# Substitutions in a nanobody against a cupin domain

The surface covered by this nanobody (VHH) is a set of β-strands bearing hydrophobic side chains, bordered by loops with several acidic residues. It belongs to a cupin type-2 domain-containing protein.

Target sequence: MTTLENSVIFDKGELITNDYFIGNAYLKMLVPEDTVYNCPIGNVTFEPGARNNWHIHDGGQILLVTGGTGYYQEEGQPAKLLKEGDVVTIPKDVKHWHGATKDSWFVHLAISTNVELGGTTWLEPVSDEHYDKL

Starting nanobody: QVQLQESGGGLVQPGGSLRLSCAASGFTFSSSHMYWVRQAPEKGLEWVSTISSRGGKKYYKDSVKGRFTVSRDNAKNTLYLQMNSLKPEDAAQYYCATDSPSRFGGVQYRGQGTQVTVSS

Predicted complex (target, then binder):
């Protein structure tokens, strides 16, 4: 790891300790769940090599990349390289994952949409074998 | 308090079948996605299956697809895993799991597990 880069617009927050992430990732809720705005927003920071499991956002999600370099991949599609300024609109019911590249921190906002449809459906880990071929 | 109690494990010969149950309490079961995970000795936790809160969406690890069926009974707060055509590699401690909240990561809850042993 020759460069550690962190586009620090928002607080990194706390280490995520559940089993749905590989490597270290951090979350700071900017707009909490269960408010009148029905639009939870989190700031998510991934260390190099860190990523979430394959998953589905029941109501979709929007990613706004604020720093570093990462991947976004839908099932059956090639991974897309993401960088600062990129916007990803994730449709509901689409199996996907996202996370940092091996050599960079990756930071994005995550905006939950259509929250009445549900949260996140977590699936299998993104294996090292799959990730290392990207 | 979230409580999850797995049962139905046991010893079975290769090719045999088992039906696991998970009794749930302390949360709104009918609003929660539910998961089956397993752990073989000296190995990490392995995701096996996910079922949506309404039961209409079911997902499986590739190696069990076609052999295992996840289901739920929201009136009884019970999750099931029907395991057919069992193989030695399916031997593990099986856990049901849920989380709160699920959007951005949250606390994951698992039961004590039930042991599945597959041997001739």
């Amino acid at each position: 790891m020759t460069t550690l880069e962190n586009s620090v617009i928002f607080d990194k927050g706390e280490l995520i300790t559940n089993d749905y992430f590989i490597g270290n990732a951090y979350l700071k809720m900017l707009v909490p769940e269960d408010t009148v705005y029905n639009c939870p927003i989190g700031n998510v920071t991934f260390e190099p090599g860190a990523r979430n499991n394959w998953h589905i956002h029941d109501g979709g999600q929007i990613l706004l990349v604020t720093g570093g370099t990462g991947y976004y991949q839908e099932e059956g599609q090639p991974a897309k390289l993401l960088k600062e300024g990129d916007v990803v609109t994730i449709p509901k019911d689409v199996k996907h994952w996202h996370g940092a590249t091996k050599d960079s921190w990756f930071v994005h906002l995550a905006i939950s949409t259509n929250v009445e449809l549900g949260g996140t459906t977590w699936l299998e880990p993104v294996s090292d074998e799959h990730y290392d071929k990207l | 308090q979230v409580q999850l109690q797995e049962s139905g494990g046991g010893l079975v010969q290769p090719g045999g079948s088992l039906r696991l149950s998970c009794a749930a309490s302390g949360f709104t079961f009918s609003s929660s996605h539910m998961y089956w995970v397993r752990q073989a000795p000296e190995k990490g936790l392995e995701w096996v299956s996910t079922i949506s809160s309404r039961g209409g969406k079911k997902y499986y690890k590739d190696s069990v697809k076609g052999r295992f069926t996840v289901s739920r009974d929201n009136a009884k707060n019970t999750l099931y895993l029907q395991m057919n055509s069992l193989k030695p590699e399916d031997a593990a401690q099986y856990y049901c799991a849920t989380d709160s909240p699920s959007r951005f990561g949250g606390v994951q809850y698992r039961g004590q597990g039930t042991q599945v042993t597959v041997s001739s």

Numbering is sequential along each chain and follows no antibody scheme. At the start, the binder's CDR1 and CDR2 loops lie along target strand T120–E124, while CDR3 reaches target Y20, L27, M29 and E33. All structures and changes in binding here come from computation, not measurement. Each mutant is built on and compared with the reference, the best design so far.

## 1. Y35G, Y59F, S102N, F104L

Binder Y35 (CDR1) rests on target W122, and Y59 (CDR2) on target I56, T121 and L123. In CDR3, S102 has no stable partner, while F104 covers target L27, M29 and A110.

The mutant ranks worse and cannot be placed reliably on the target. Removing the rings at 35 and 104 may cost hydrophobic contact, but no substitution is isolated.

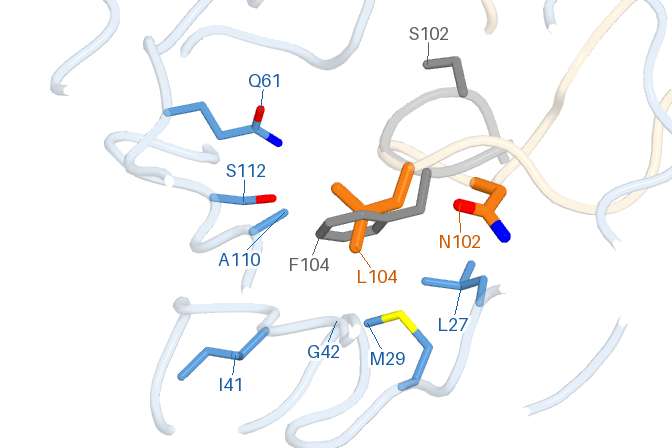
F104L and S102N, with old side chains in gray, new ones in orange and target residues, including L27, M29 and A110, in blue. Throughout, dashed lines are the polar contacts of just the one model drawn; the discussion ignores those that don't recur across predictions.

## 2. D99W

D99 in CDR3 lies against target Y20 and hydrogen-bonds to it.

Tryptophan is predicted to be deleterious, and no dependable binding mode emerges. Its bulk, or the loss of the negative charge, may disturb the base of the loop.

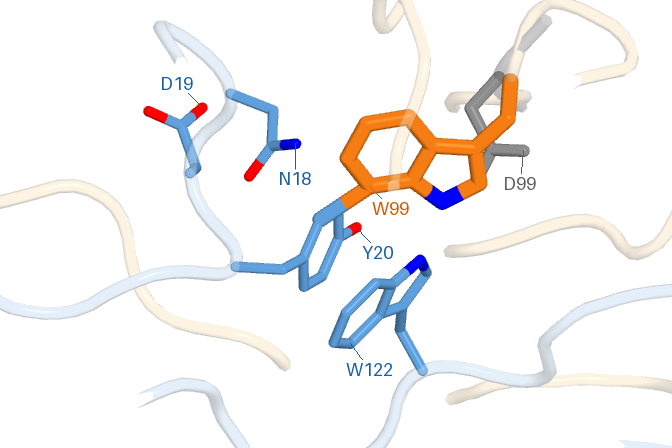
D99W beside target N18, D19, Y20 and W122.

## 3. D99Y, R103K

Binder D99 contacts target Y20. Further along CDR3, R103 forms a salt bridge with target E33 and hydrogen bonds with V115, G118 and T120.

The result is a predicted loss, with the binder's placement uncertain. An aromatic residue at 99 is again a plausible cause, though the shorter lysine could contribute.

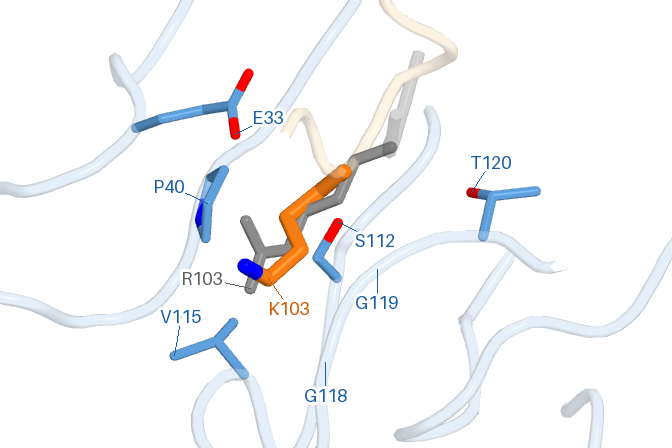
R103K near target E33, V115, G118 and T120.

## 4. K58T, R103K, F104M, G105F

K58 (CDR2) has no lasting contact. In CDR3, R103 pairs with target E33, F104 covers the patch around target L27 and M29, and G105 grazes target N18 and W122.

The ranking is essentially unchanged, so the starting design remains the reference. The binder shifts: F105 takes over target L27 and M29 and reaches V44, M104 moves to target E33, S112 and G119, and K103 bonds only through its backbone. Binder D99 loses its hydrogen bond to target Y20. The new ring may compensate for the one removed.

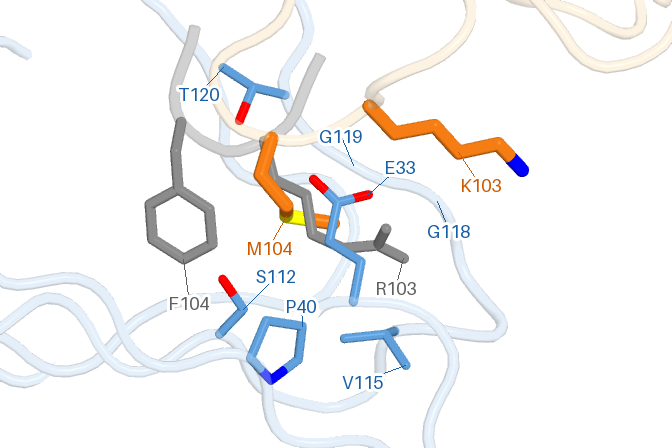
F104M and R103K among target E33, S112, G119 and T120.

## 5. S52R

S52 in CDR2 makes no consistent contact with the target.

With arginine, the modelled interaction gets stronger, and this mutant becomes the reference. R52 forms salt bridges with target D58 and D93, and lies against T121 with a hydrogen bond, while binder K57 gives up its bridge to D93. The long cationic side chain probably helps by spanning acidic loops that serine cannot reach.

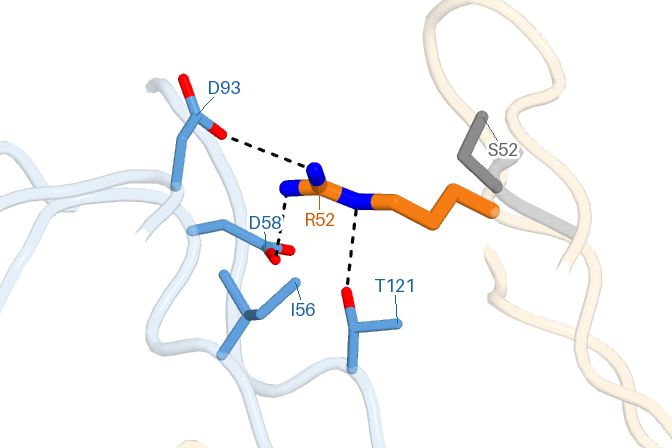
S52R with target I56, D58, D93 and T121.

## 6. S102R

In the new reference, S102 of CDR3 hydrogen-bonds to target E33.

The substitution is predicted to be neutral and is not kept. R102 only brushes E33, and hydrogen bonds elsewhere in CDR3 are both gained and lost. A nearby opposite charge apparently offers little when no salt bridge forms.

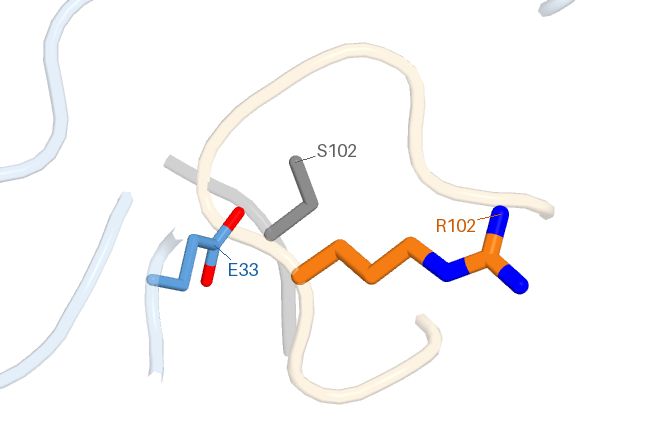
S102R next to target E33.

## 7. H33D, R54T, S102P, F104Y

H33 (CDR1) hydrogen-bonds to target D58 and T121, and R54 (CDR2) has no regular partner. Binder S102 bonds to target E33, and F104 sits among target L27, M29, P40, I41, G42 and A110.

A large predicted loss follows, with no reliable pose. Aspartate could repel target D58, proline could distort CDR3, and tyrosine could bury a hydroxyl in a nonpolar site. These effects cannot be separated here.

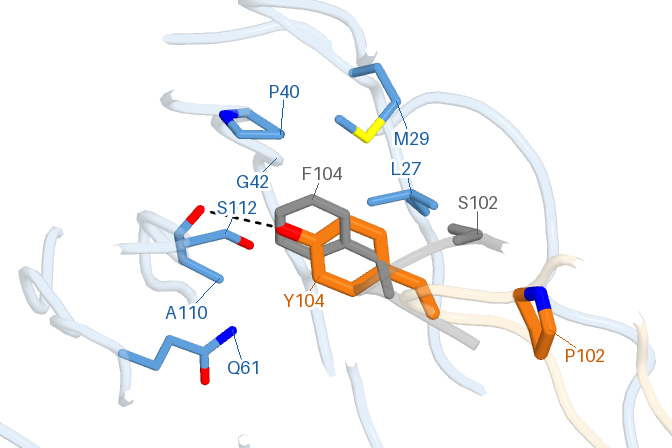
F104Y and S102P near target L27, M29, P40 and A110.

## 8. G105Y, V107P

In CDR3, the backbone of G105 hydrogen-bonds to target N18, while V107 has no persistent contact.

This mutant ranks better, and both substitutions are carried forward. Y105 lies against target F21 and L27 and hydrogen-bonds to Q61, whereas P107 only skims target N18. The bond from binder D99 to target Y20 disappears. The added aromatic surface is a likely source of the gain, although proline may also stiffen the loop.

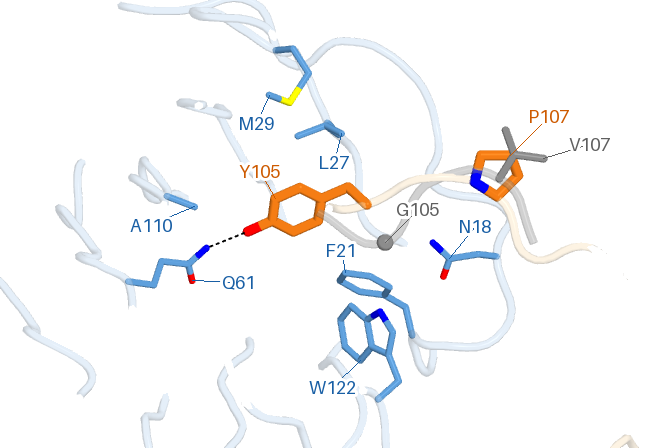
G105Y and V107P with target N18, F21, L27 and Q61.

## 9. D99E, R103K, F104M, Q108T

All of these lie in CDR3. D99 rests on target Y20, and R103 hydrogen-bonds to target E33, V115 and T120. F104 now contacts target E33, P40, S112, V115 and G119, and Q108 engages target D19 and Y20.

Together they give a predicted gain and become part of the reference. M104 settles on target L27, M29, P40 and A110, and T108 hydrogen-bonds to the backbone of target D19. E99 and K103 make only glancing contacts. Flexible methionine may fit beside binder Y105 more easily than phenylalanine does, but the credit belongs to the set.

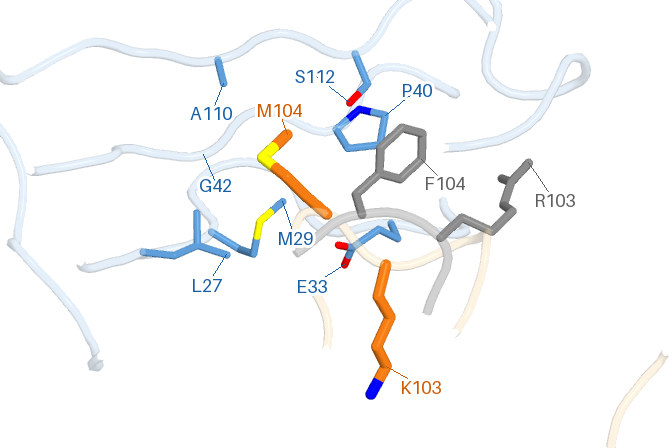
F104M and R103K beside target L27, M29, E33, P40 and A110.

## 10. E99Y, S102K, K103Y, M104W

Within CDR3, E99 lightly touches target Y20, T120 and W122, and S102 and K103 graze the loop carrying target E33. M104 occupies the hydrophobic patch.

The modelled interaction gets weaker. Y99 engages target T120 and W122, and K102 forms a salt bridge with target D34, while Y103 finds no stable partner. W104 moves to target F21, L27 and W122, away from P40 and A110. The large rings may rearrange the loop at a cost that the new contacts do not repay.

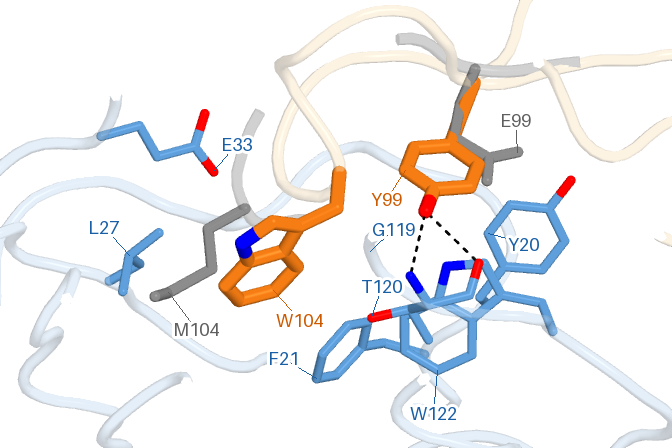
M104W and E99Y near target F21, L27, T120 and W122, with the old binder overlaid on the new pose.

## 11. Y105F

Y105 of CDR3 is now nestled against target I16, F21, H57 and W122.

Without the hydroxyl, the design ranks worse. F105 keeps I16, F21 and W122 but trades H57 for L27 and V44, and binder Y35 loses its bond to the backbone of target T120. The local contacts do not clearly explain the result; the hydroxyl may influence how the ring seats.

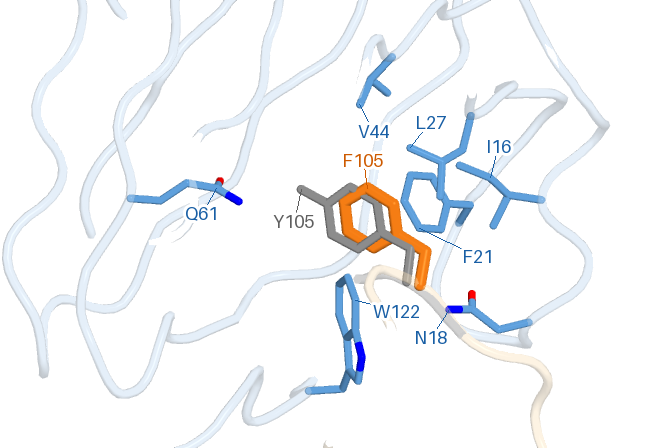
Y105F among target I16, F21, L27, V44 and W122.

## 12. Y35F, R52S, S102K, G106N

Binder Y35 hydrogen-bonds to the backbone of target T120 and W122, and R52 bridges target D58 and D93. In CDR3, S102 skims target E33 and D34, and the G106 backbone bonds to target N18.

The mutant ranks far worse and yields no convincing complex. Losing the Y35 hydroxyl and the R52 charge together probably removes important polar anchors, though the CDR3 substitutions may also matter.

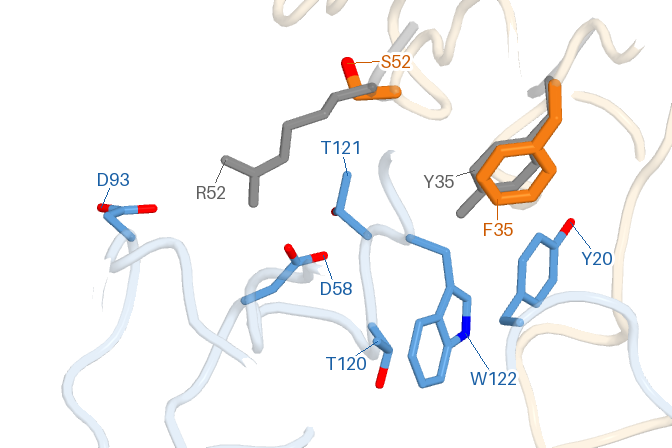
Y35F and R52S with target D58, D93, T120 and W122.

## 13. S31K

S31 in CDR1 has no steady partner on the target.

Predicted binding stays about level, and the reference is unchanged. K31 finds no partner either, so its charge is probably too distant to matter.

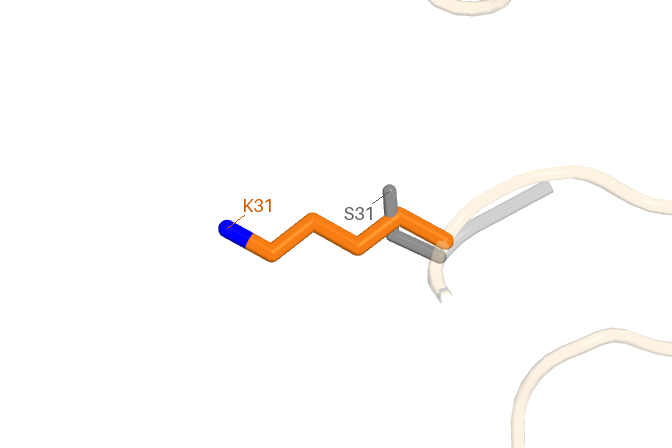
S31K, with no target residue near enough to be drawn.

## 14. T50I

T50 in CDR2 hydrogen-bonds to the backbone of target W122 and touches L123.

Isoleucine brings a predicted loss. I50 leans on target T121, and binder W47 now bonds to the W122 backbone, while binder Y35 loses its bond to target T120. Isoleucine is β-branched like threonine but larger and nonpolar, which suggests that a small hydroxyl-bearing residue suits this strand edge.

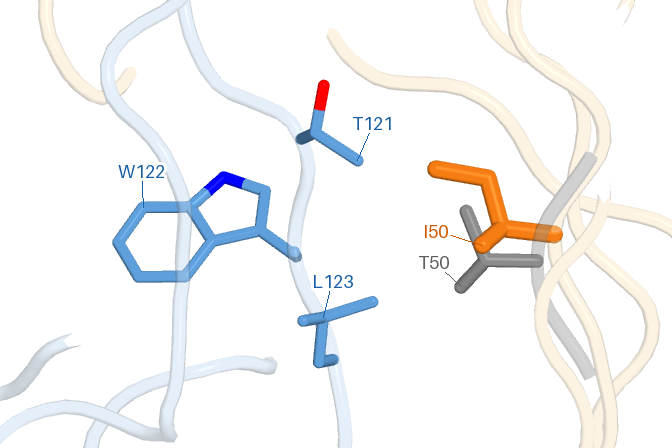
T50I against target T121, W122 and L123.

## 15. T50E

The same binder threonine, which contacts target W122 and L123, becomes glutamate.

This is predicted to be strongly deleterious, and the binder has no well-defined placement. A carboxylate cannot donate threonine's hydrogen bond, and its length and charge are probably hard to bury against the strand.

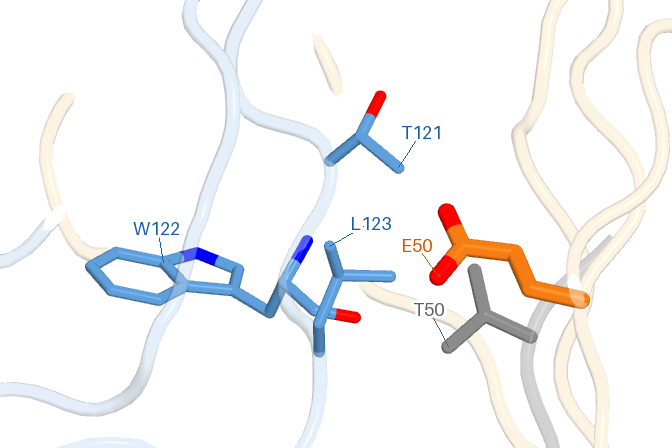
T50E alongside target T121, W122 and L123.

## The final design

Mutant 9 is the best overall and ranks far better than the start, with a confidently predicted interface. It carries S52R, D99E, R103K, F104M, G105Y, V107P and Q108T.

Final sequence: QVQLQESGGGLVQPGGSLRLSCAASGFTFSSSHMYWVRQAPEKGLEWVSTIRSRGGKKYYKDSVKGRFTVSRDNAKNTLYLQMNSLKPEDAAQYYCATESPSKMYGPTYRGQGTQVTVSS

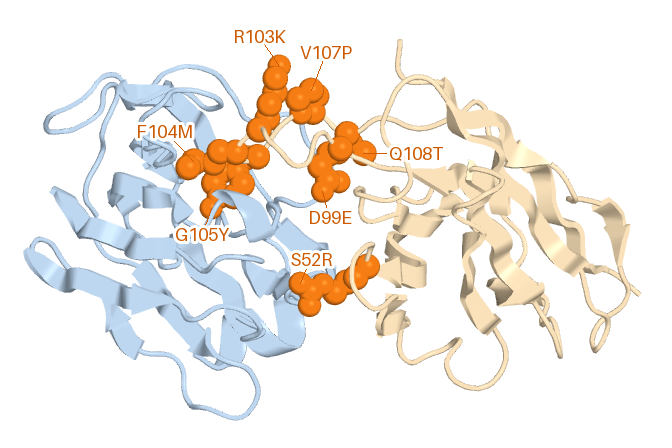
The final complex, with the target in pale blue, the binder in pale orange and side chains that differ from the start as orange spheres.

## What this target wants from a binder

Along target strand T120–E124, the predictions favor hydroxyl groups that bond to the backbone, at binder Y35 and T50, flanked by aromatic W47 and Y59. They favor arginine at binder 52 to reach target D58 and D93, with H33 bonding alongside.

In CDR3, the preferred combination has flexible, nonpolar M104 on target L27, M29, P40 and A110, and tyrosine rather than phenylalanine at 105 against target I16, F21 and W122. Binder G106, T108 and R110 hold the target loop at N18 and D19.

The predictions argue against isoleucine or glutamate at binder 50 and large aromatics at 99. Less certainly, because they appear only in combinations, aspartate at 33 and tyrosine or tryptophan at 104 are also disfavored. Positive charge added alone at 31 or 102, where it forms no salt bridge, brings no predicted benefit.